Researcher: A tryptophan stands out on the helical face of this target, a WXG100 family type VII secretion target from Butyrivibrio. We start with a two-helix minibinder of 77 residues.

The target is: MAETTGFVGMDVTDVDTQVTLLGTVADNMDELVTSVAGLQAPLEENWKGIEATAATDYLNTLATKMADMSENLRAIASWVTTTKEGYEEVAAQGAQAYGGEA

The starting binder is: MSVKEIILKIFDAFDDIVKGFDAYDSSQKKIAEETPDDEEFFAKQRANVEKLKKRDSEDVEEVVELLKELEEVLDDD

Co-folded model of the target and the binder:
């Protein structure tokens, strides 16, 4: 007798899981961008022959690339949310358009 | 957080990016199968996401190269 109502059609919780995962990765990336700034002193101490300006340029390049990735992940999460909203609207229209009075 | 921890966490984040993209792709397939009349709308959303995924892949490759250089410098005594 087990009901199958939970198995019909797309379950929007999968989309919510995607948004959460992408947001978590973006948050983690933002934290790592901040942590990269802390590499200045170790880099200057351990990279023999490196000058302070070169160390700064290296770390700015790294941080910039990582920050771009974080922003892209948040943009993807926004498009995932837009996809979910479109799916929810389609599902609601179908139910209303074909549903009878109860 | 140590330098090695930072590097390892960055590589872990890249793996998580791939997992997020795979989850998105799977969800989009389900939506397309359930709502074929709306495939054009969902295809547009997927195209937007694919453009951003390509930008991230390029950044990942560049960061991997930077991190390998950093790893060698800081691990070399």
């Amino acid at each position: 007798m087990a009901e199958t109502t939970g198995f019909v059609g797309m379950d929007v919780t999968d989309v919510d899981t995607q948004v959460t995962l992408l947001g978590t990765v973006a948050d983690n990336m933002d934290e790592l961008v901040t942590s990269v700034a802390g590499l200045q002193a170790p880099l200057e101490e351990n990279w023999k022959g490196i000058e302070a300006t070169a160390a700064t340029d290296y770390l700015n390049t790294l941080a910039t690339k990582m920050a771009d990735m974080s922003e892209n992940l948040r943009a993807i999460a926004s498009w995932v949310t837009t996809t979910k909203e479109g799916y929810e609207e389609v599902a609601a229209q179908g139910a209303q358009a074909y549903g009878g009075e109860a | 957080m140590s330098v090695k921890e930072i590097i390892l966490k960055i590589f872990d984040a890249f793996d998580d990016i791939v997992k997020g993209f795979d989850a998105y792709d799977s969800s989009q397939k389900k939506i397309a199968e359930e709502t074929p009349d709306d495939e054009e709308f969902f295809a547009k959303q997927r195209a937007n996401v694919e453009k951003l995924k390509k930008r991230d892949s390029e950044d990942v490759e560049e960061v991997v190269e930077l991190l390998k250089e950093l790893e060698e410098v800081l691990d070399d005594d």

Modeller: All structures and outcomes here are computed predictions, with no binding measured. Each candidate is compared with the template, the best design so far. Replacements are always in the binder.

Researcher: Binder I17 touches target V25 and L73, and binder I31 touches target M10 and Y87. Do I17V and I31T together raise predicted binding?

Modeller: They don't; they lower it. V17 trades target V25 for M69, and T31 loses target M10. Smaller side chains may fill these spots less well, though either could be responsible.

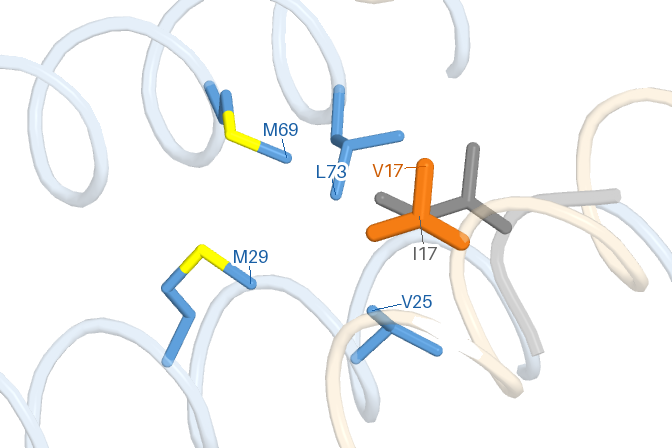
I17V near target V25, M29, M69 and L73, with the old side chain gray, the new one orange and target residues blue. The close-ups each come from a single predicted structure, whose polar contacts are dashed; only those that persist from model to model count as bonds in the text.

Researcher: Binder L52 rests on target A75 and I76, while binder V60 grazes target M69. Do L52F and V60E improve modelled recognition?

Modeller: No, it is about the same. The binder adopts another pose, with F52 on target V25 and M29, and E60 on target N28 and L32, near the like-charged E31. That says little about their original sites.

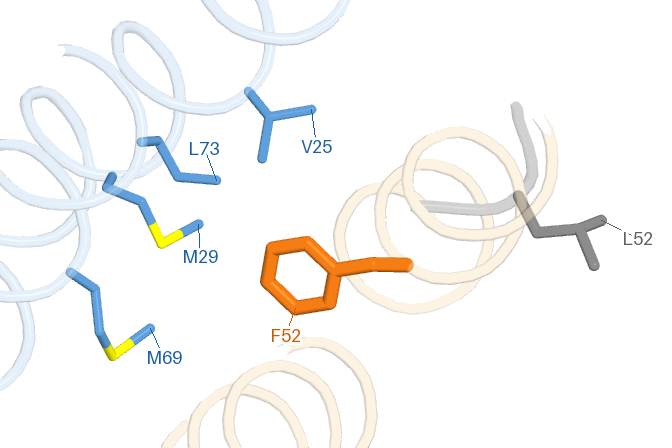
L52F near target V25, M29, M69 and L73, with the old binder overlaid on the new pose.

Researcher: How does I17F alone, replacing the isoleucine on target V25 and L73, stack up against the template?

Modeller: Behind it in predicted binding. The ring reaches target M29, M69 and L73 but leaves V25, and binder F21 loses target L73. The bulk may disturb neighbouring packing.

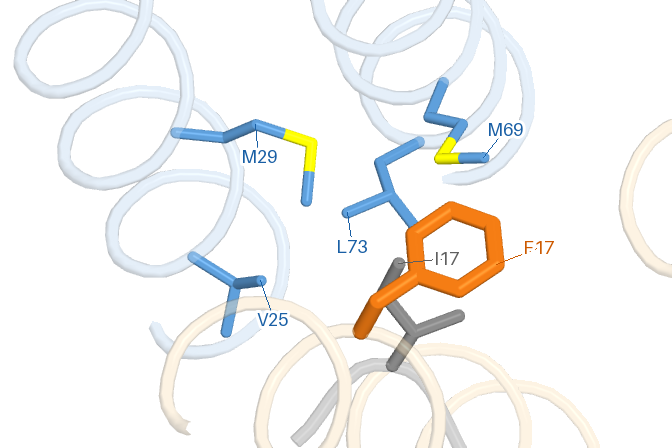
I17F among target V25, M29, M69 and L73.

Researcher: Binder E69 and V73 both lie against target W47. Which way do E69K and V73L shift affinity?

Modeller: Downward, in the prediction. K69 moves to target Y58, while L73 keeps target W47 and adds E51, A55 and Y58. Binder S27 loses its hydrogen bond to target Q18. The cause is unclear from this pair.

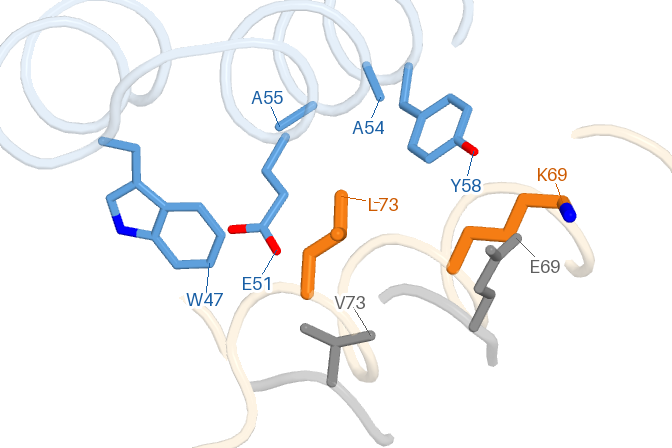
V73L and E69K near target W47, E51, A55 and Y58, with the old binder overlaid on the new pose.

Researcher: Binder T35, in the loop, touches target Y87. Does T35Y, with V73L again beside target W47, raise predicted binding?

Modeller: No, it stays flat. Y35 adds target M10, and L73 touches only target W47. The bond to target Q18 goes here too, which hints that E69K caused the previous drop, unless T35Y offsets a cost.

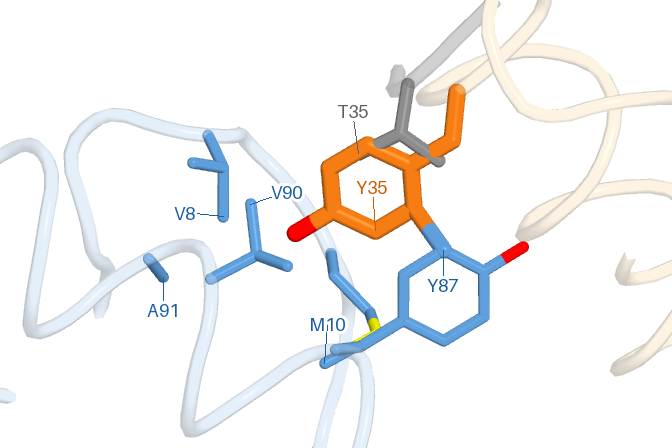
T35Y near target V8, M10, Y87 and V90.

Researcher: Binder Y24 leans on target V80. Does Y24F improve recognition?

Modeller: No, predicted recognition is essentially unaffected. The ring still meets target V80, so the hydroxyl seems dispensable.

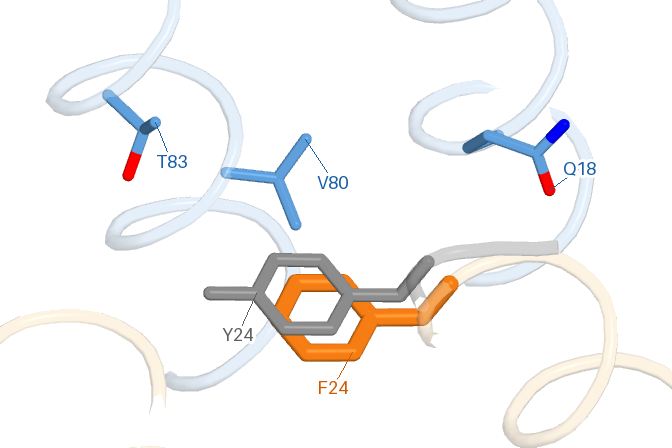
Y24F near target Q18, V80 and T83.

Researcher: Binder I31 touches target M10 and Y87, and binder V49 touches target I76 and W79. How does a candidate with I31V and V49W compare?

Modeller: It is predicted to trail the template. Both keep their partners, and V31 adds target G9, but binder S27, E34 and T35 lose contacts. That end of the interface may loosen, through either replacement.

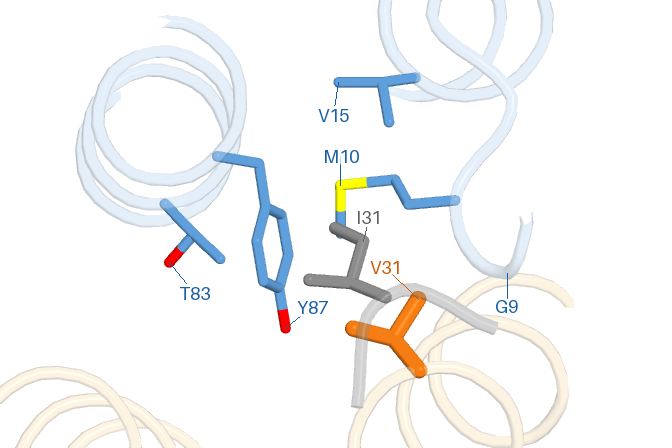
I31V near target G9, M10, T83 and Y87.

Researcher: Binder D16 touches target V25, and binder D59 touches target M69, close to D68. Where do D16A and D59N take affinity?

Modeller: Upward, by prediction, and this becomes the template. A16 only brushes target V25, while N59 hydrogen bonds to target D68. Turning repulsion between two acids into a hydrogen bond is a plausible reason, but removing a charge beside the valine may also help.

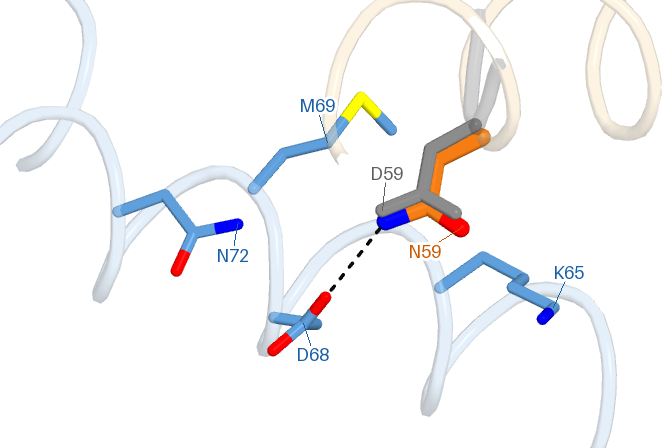
D59N near target K65, D68, M69 and N72.

Researcher: Binder I17 now touches target L73, and binder E62 forms a salt bridge with target K65. Do I17W and E62Y raise predicted binding?

Modeller: No, they lower it. The pose changes, with W17 on target M29 and L32, and Y62 lacking any lasting partner. Excess bulk, the lost salt bridge or both could explain it.

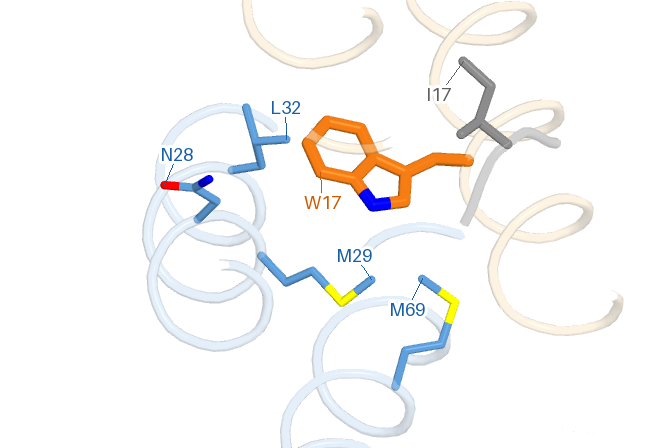
I17W near target N28, M29, L32 and M69, with the old binder overlaid on the new pose.

Researcher: Binder F42 sits against target T83. Does F42L improve recognition?

Modeller: No, modelled recognition worsens. Leucine hardly reaches target T83, so it probably cannot cover the surface the ring does.

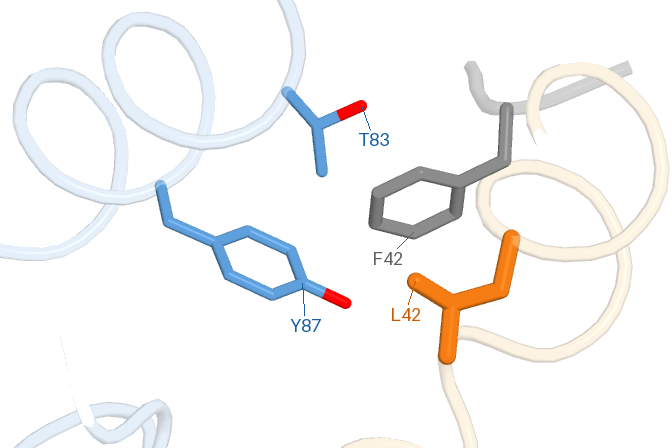
F42L beside target T83 and Y87.

Researcher: Binder K30 skims target G9, and binder Q45 lies on target W79. How does the K30L and Q45L candidate stack up?

Modeller: Far behind the template in predicted binding. L30 has no stable contact, while L45 keeps target W79 and adds T82. These contacts don't account for so large a drop.

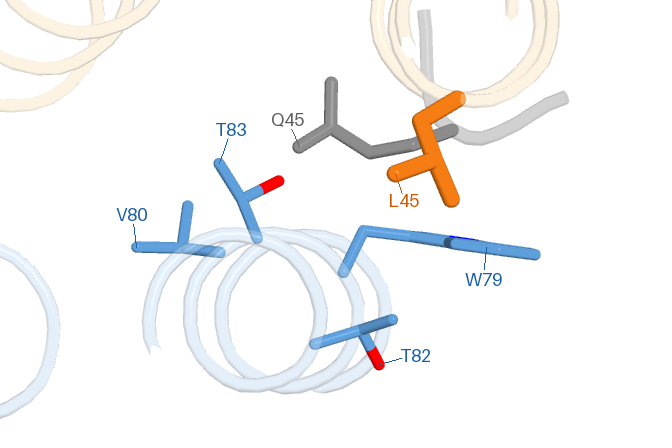
Q45L near target W79, V80, T82 and T83.

Researcher: Binder I31 touches target M10 in this template. Which way does I31L move affinity?

Modeller: Downward, the model predicts, although leucine touches both target M10 and Y87. Every candidate altering this position falls back, so isoleucine's particular size and branching may matter.

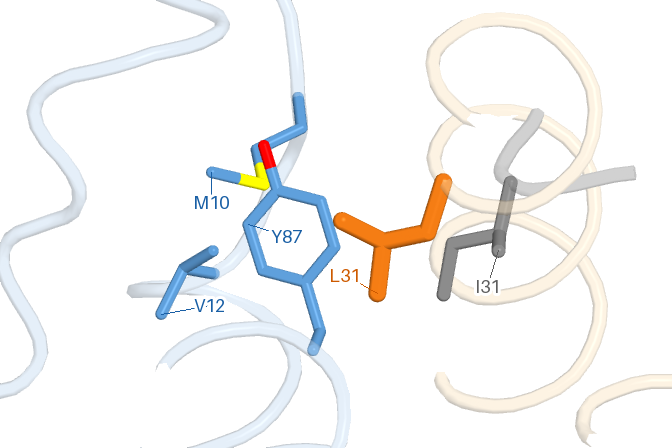
I31L near target M10, V12 and Y87, with the old binder overlaid on the new pose.

Researcher: Does Q45L alone, replacing the glutamine on target W79, raise predicted binding?

Modeller: No, it lowers it sharply, so this replacement suffices for a large loss without K30L. Leucine touches target W79, T82 and T83, yet added contact doesn't help. Perhaps a polar amide better suits a spot bordered by threonines.

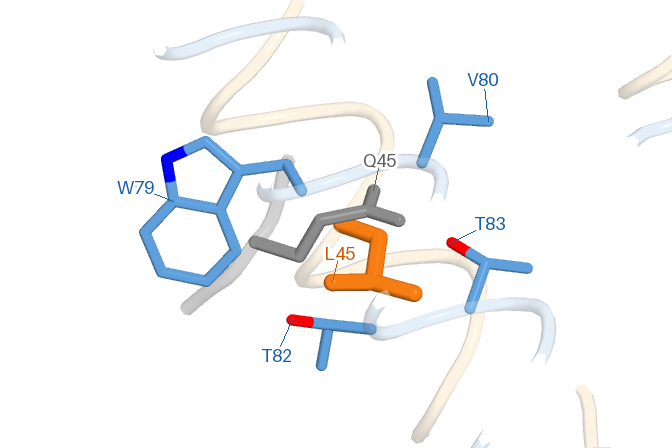
Q45L beside target W79, V80, T82 and T83.

Researcher: Binder L66 nestles against target Y58 and L62, with a backbone hydrogen bond to that tyrosine. Does L66N improve recognition?

Modeller: No, predicted recognition is far worse. Asparagine touches target Y58, T61 and L62, but the hydrogen bond disappears. Burying an unpaired amide in a hydrophobic patch is probably costly.

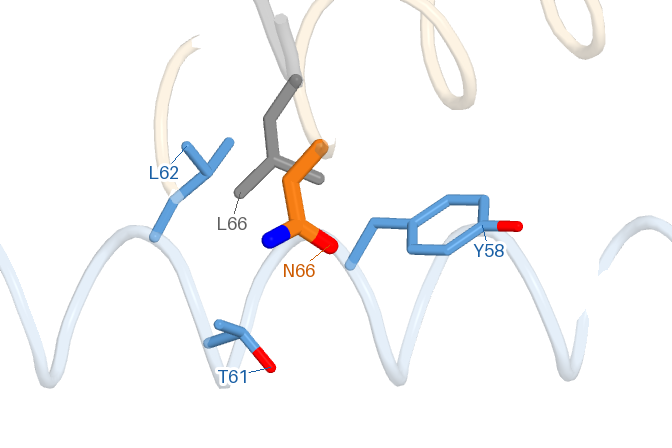
L66N among target Y58, T61 and L62.

Researcher: Binder F21 covers target L73 and I76, while binder V60 just reaches target M69. How do F21L and V60Q compare with the template?

Modeller: Roughly level in predicted binding. L21 keeps only target I76, and Q60 settles against target M69. Hydrogen bonds form with target T83 and Y87 while one to N72 is lost, so the changes may cancel.

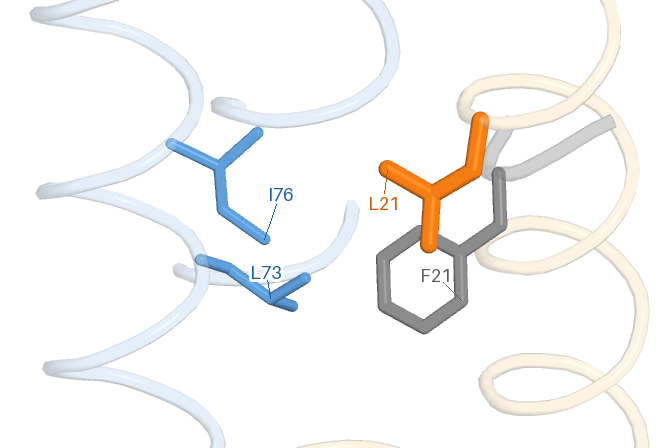
F21L beside target L73 and I76.

Researcher: What does F42Y, at the ring touching target T83, do to affinity?

Modeller: It is expected to drop. Tyrosine keeps target T83 and hydrogen bonds to the backbone of target Y87, but binder F41 loses target G86. With leucine also worse, this spot seems to prefer a plain aromatic ring.

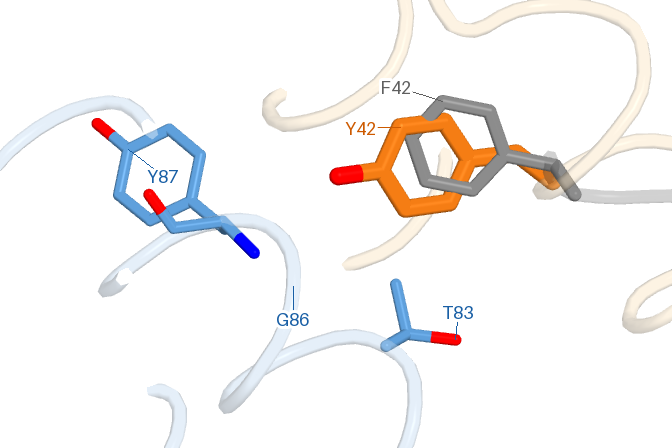
F42Y near target T83, G86 and Y87.

Researcher: Binder S27 now barely meets target Q18, and binder E34 has no regular partner. Do S27V and E34K raise predicted binding?

Modeller: They reduce it. V27 touches target V15, and K34 grazes target Y87. Binder F14 and F21 lose target M29 and L73 respectively, suggesting poorer seating, though neither replacement is tested alone.

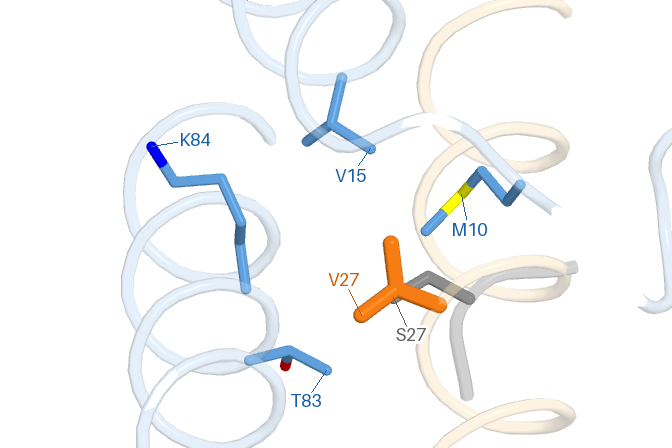
S27V near target M10, V15, T83 and K84, with the old binder overlaid on the new pose.

Researcher: Binder A23 makes only slight contact with target Q18. Does A23S improve recognition?

Modeller: Yes, predicted recognition improves, and this becomes the template. Serine rests against target Q18 and forms both side-chain and backbone hydrogen bonds with it, while binder E34 gains one to target Y87. A small hydroxyl probably anchors this polar edge without crowding it.

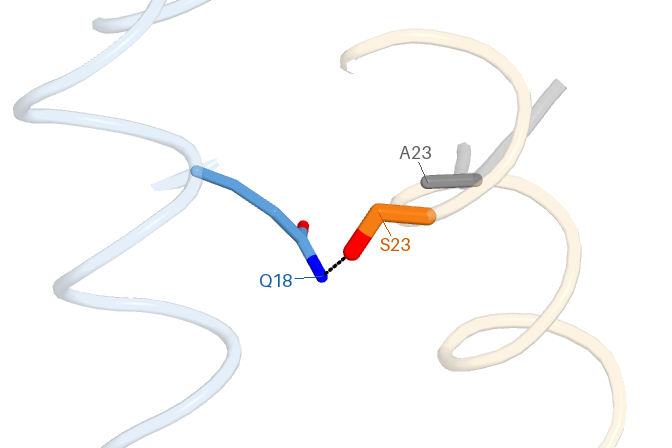
A23S beside target Q18.

Researcher: Which design comes out best overall?

Modeller: The one carrying D16A, A23S and D59N. It is predicted to bind far better than the start, with a confidently modelled interface.

Its sequence is: MSVKEIILKIFDAFDAIVKGFDSYDSSQKKIAEETPDDEEFFAKQRANVEKLKKRDSENVEEVVELLKELEEVLDDD

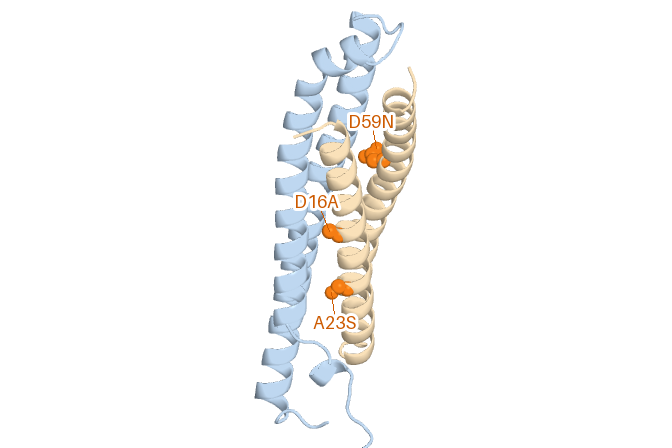
The final complex, with the target pale blue, the binder pale orange and side chains that differ from the start as orange spheres.

Researcher: What does this target want from a binder?

Modeller: The predictions favor well-fitted hydrophobic side chains along the interface: binder I17 against target V25 and L73, I31 against target M10 and Y87, F42 against target T83, and L66 against target Y58 and L62. Binder position 24 accepts either tyrosine or phenylalanine.

They also favor specific polar partners: serine at binder 23 for target Q18, glutamine at binder 45 beside target W79 and, on evidence from paired replacements, asparagine at binder 59 for target D68 and glutamate at binder 62 for target K65.

They argue against a bulky ring at binder 17, leucine at 31, 42 or 45, tyrosine at 42, asparagine at 66 and probably an acid facing target D68. Extra contacts alone are a poor guide, since several candidates gain them and still lose predicted affinity.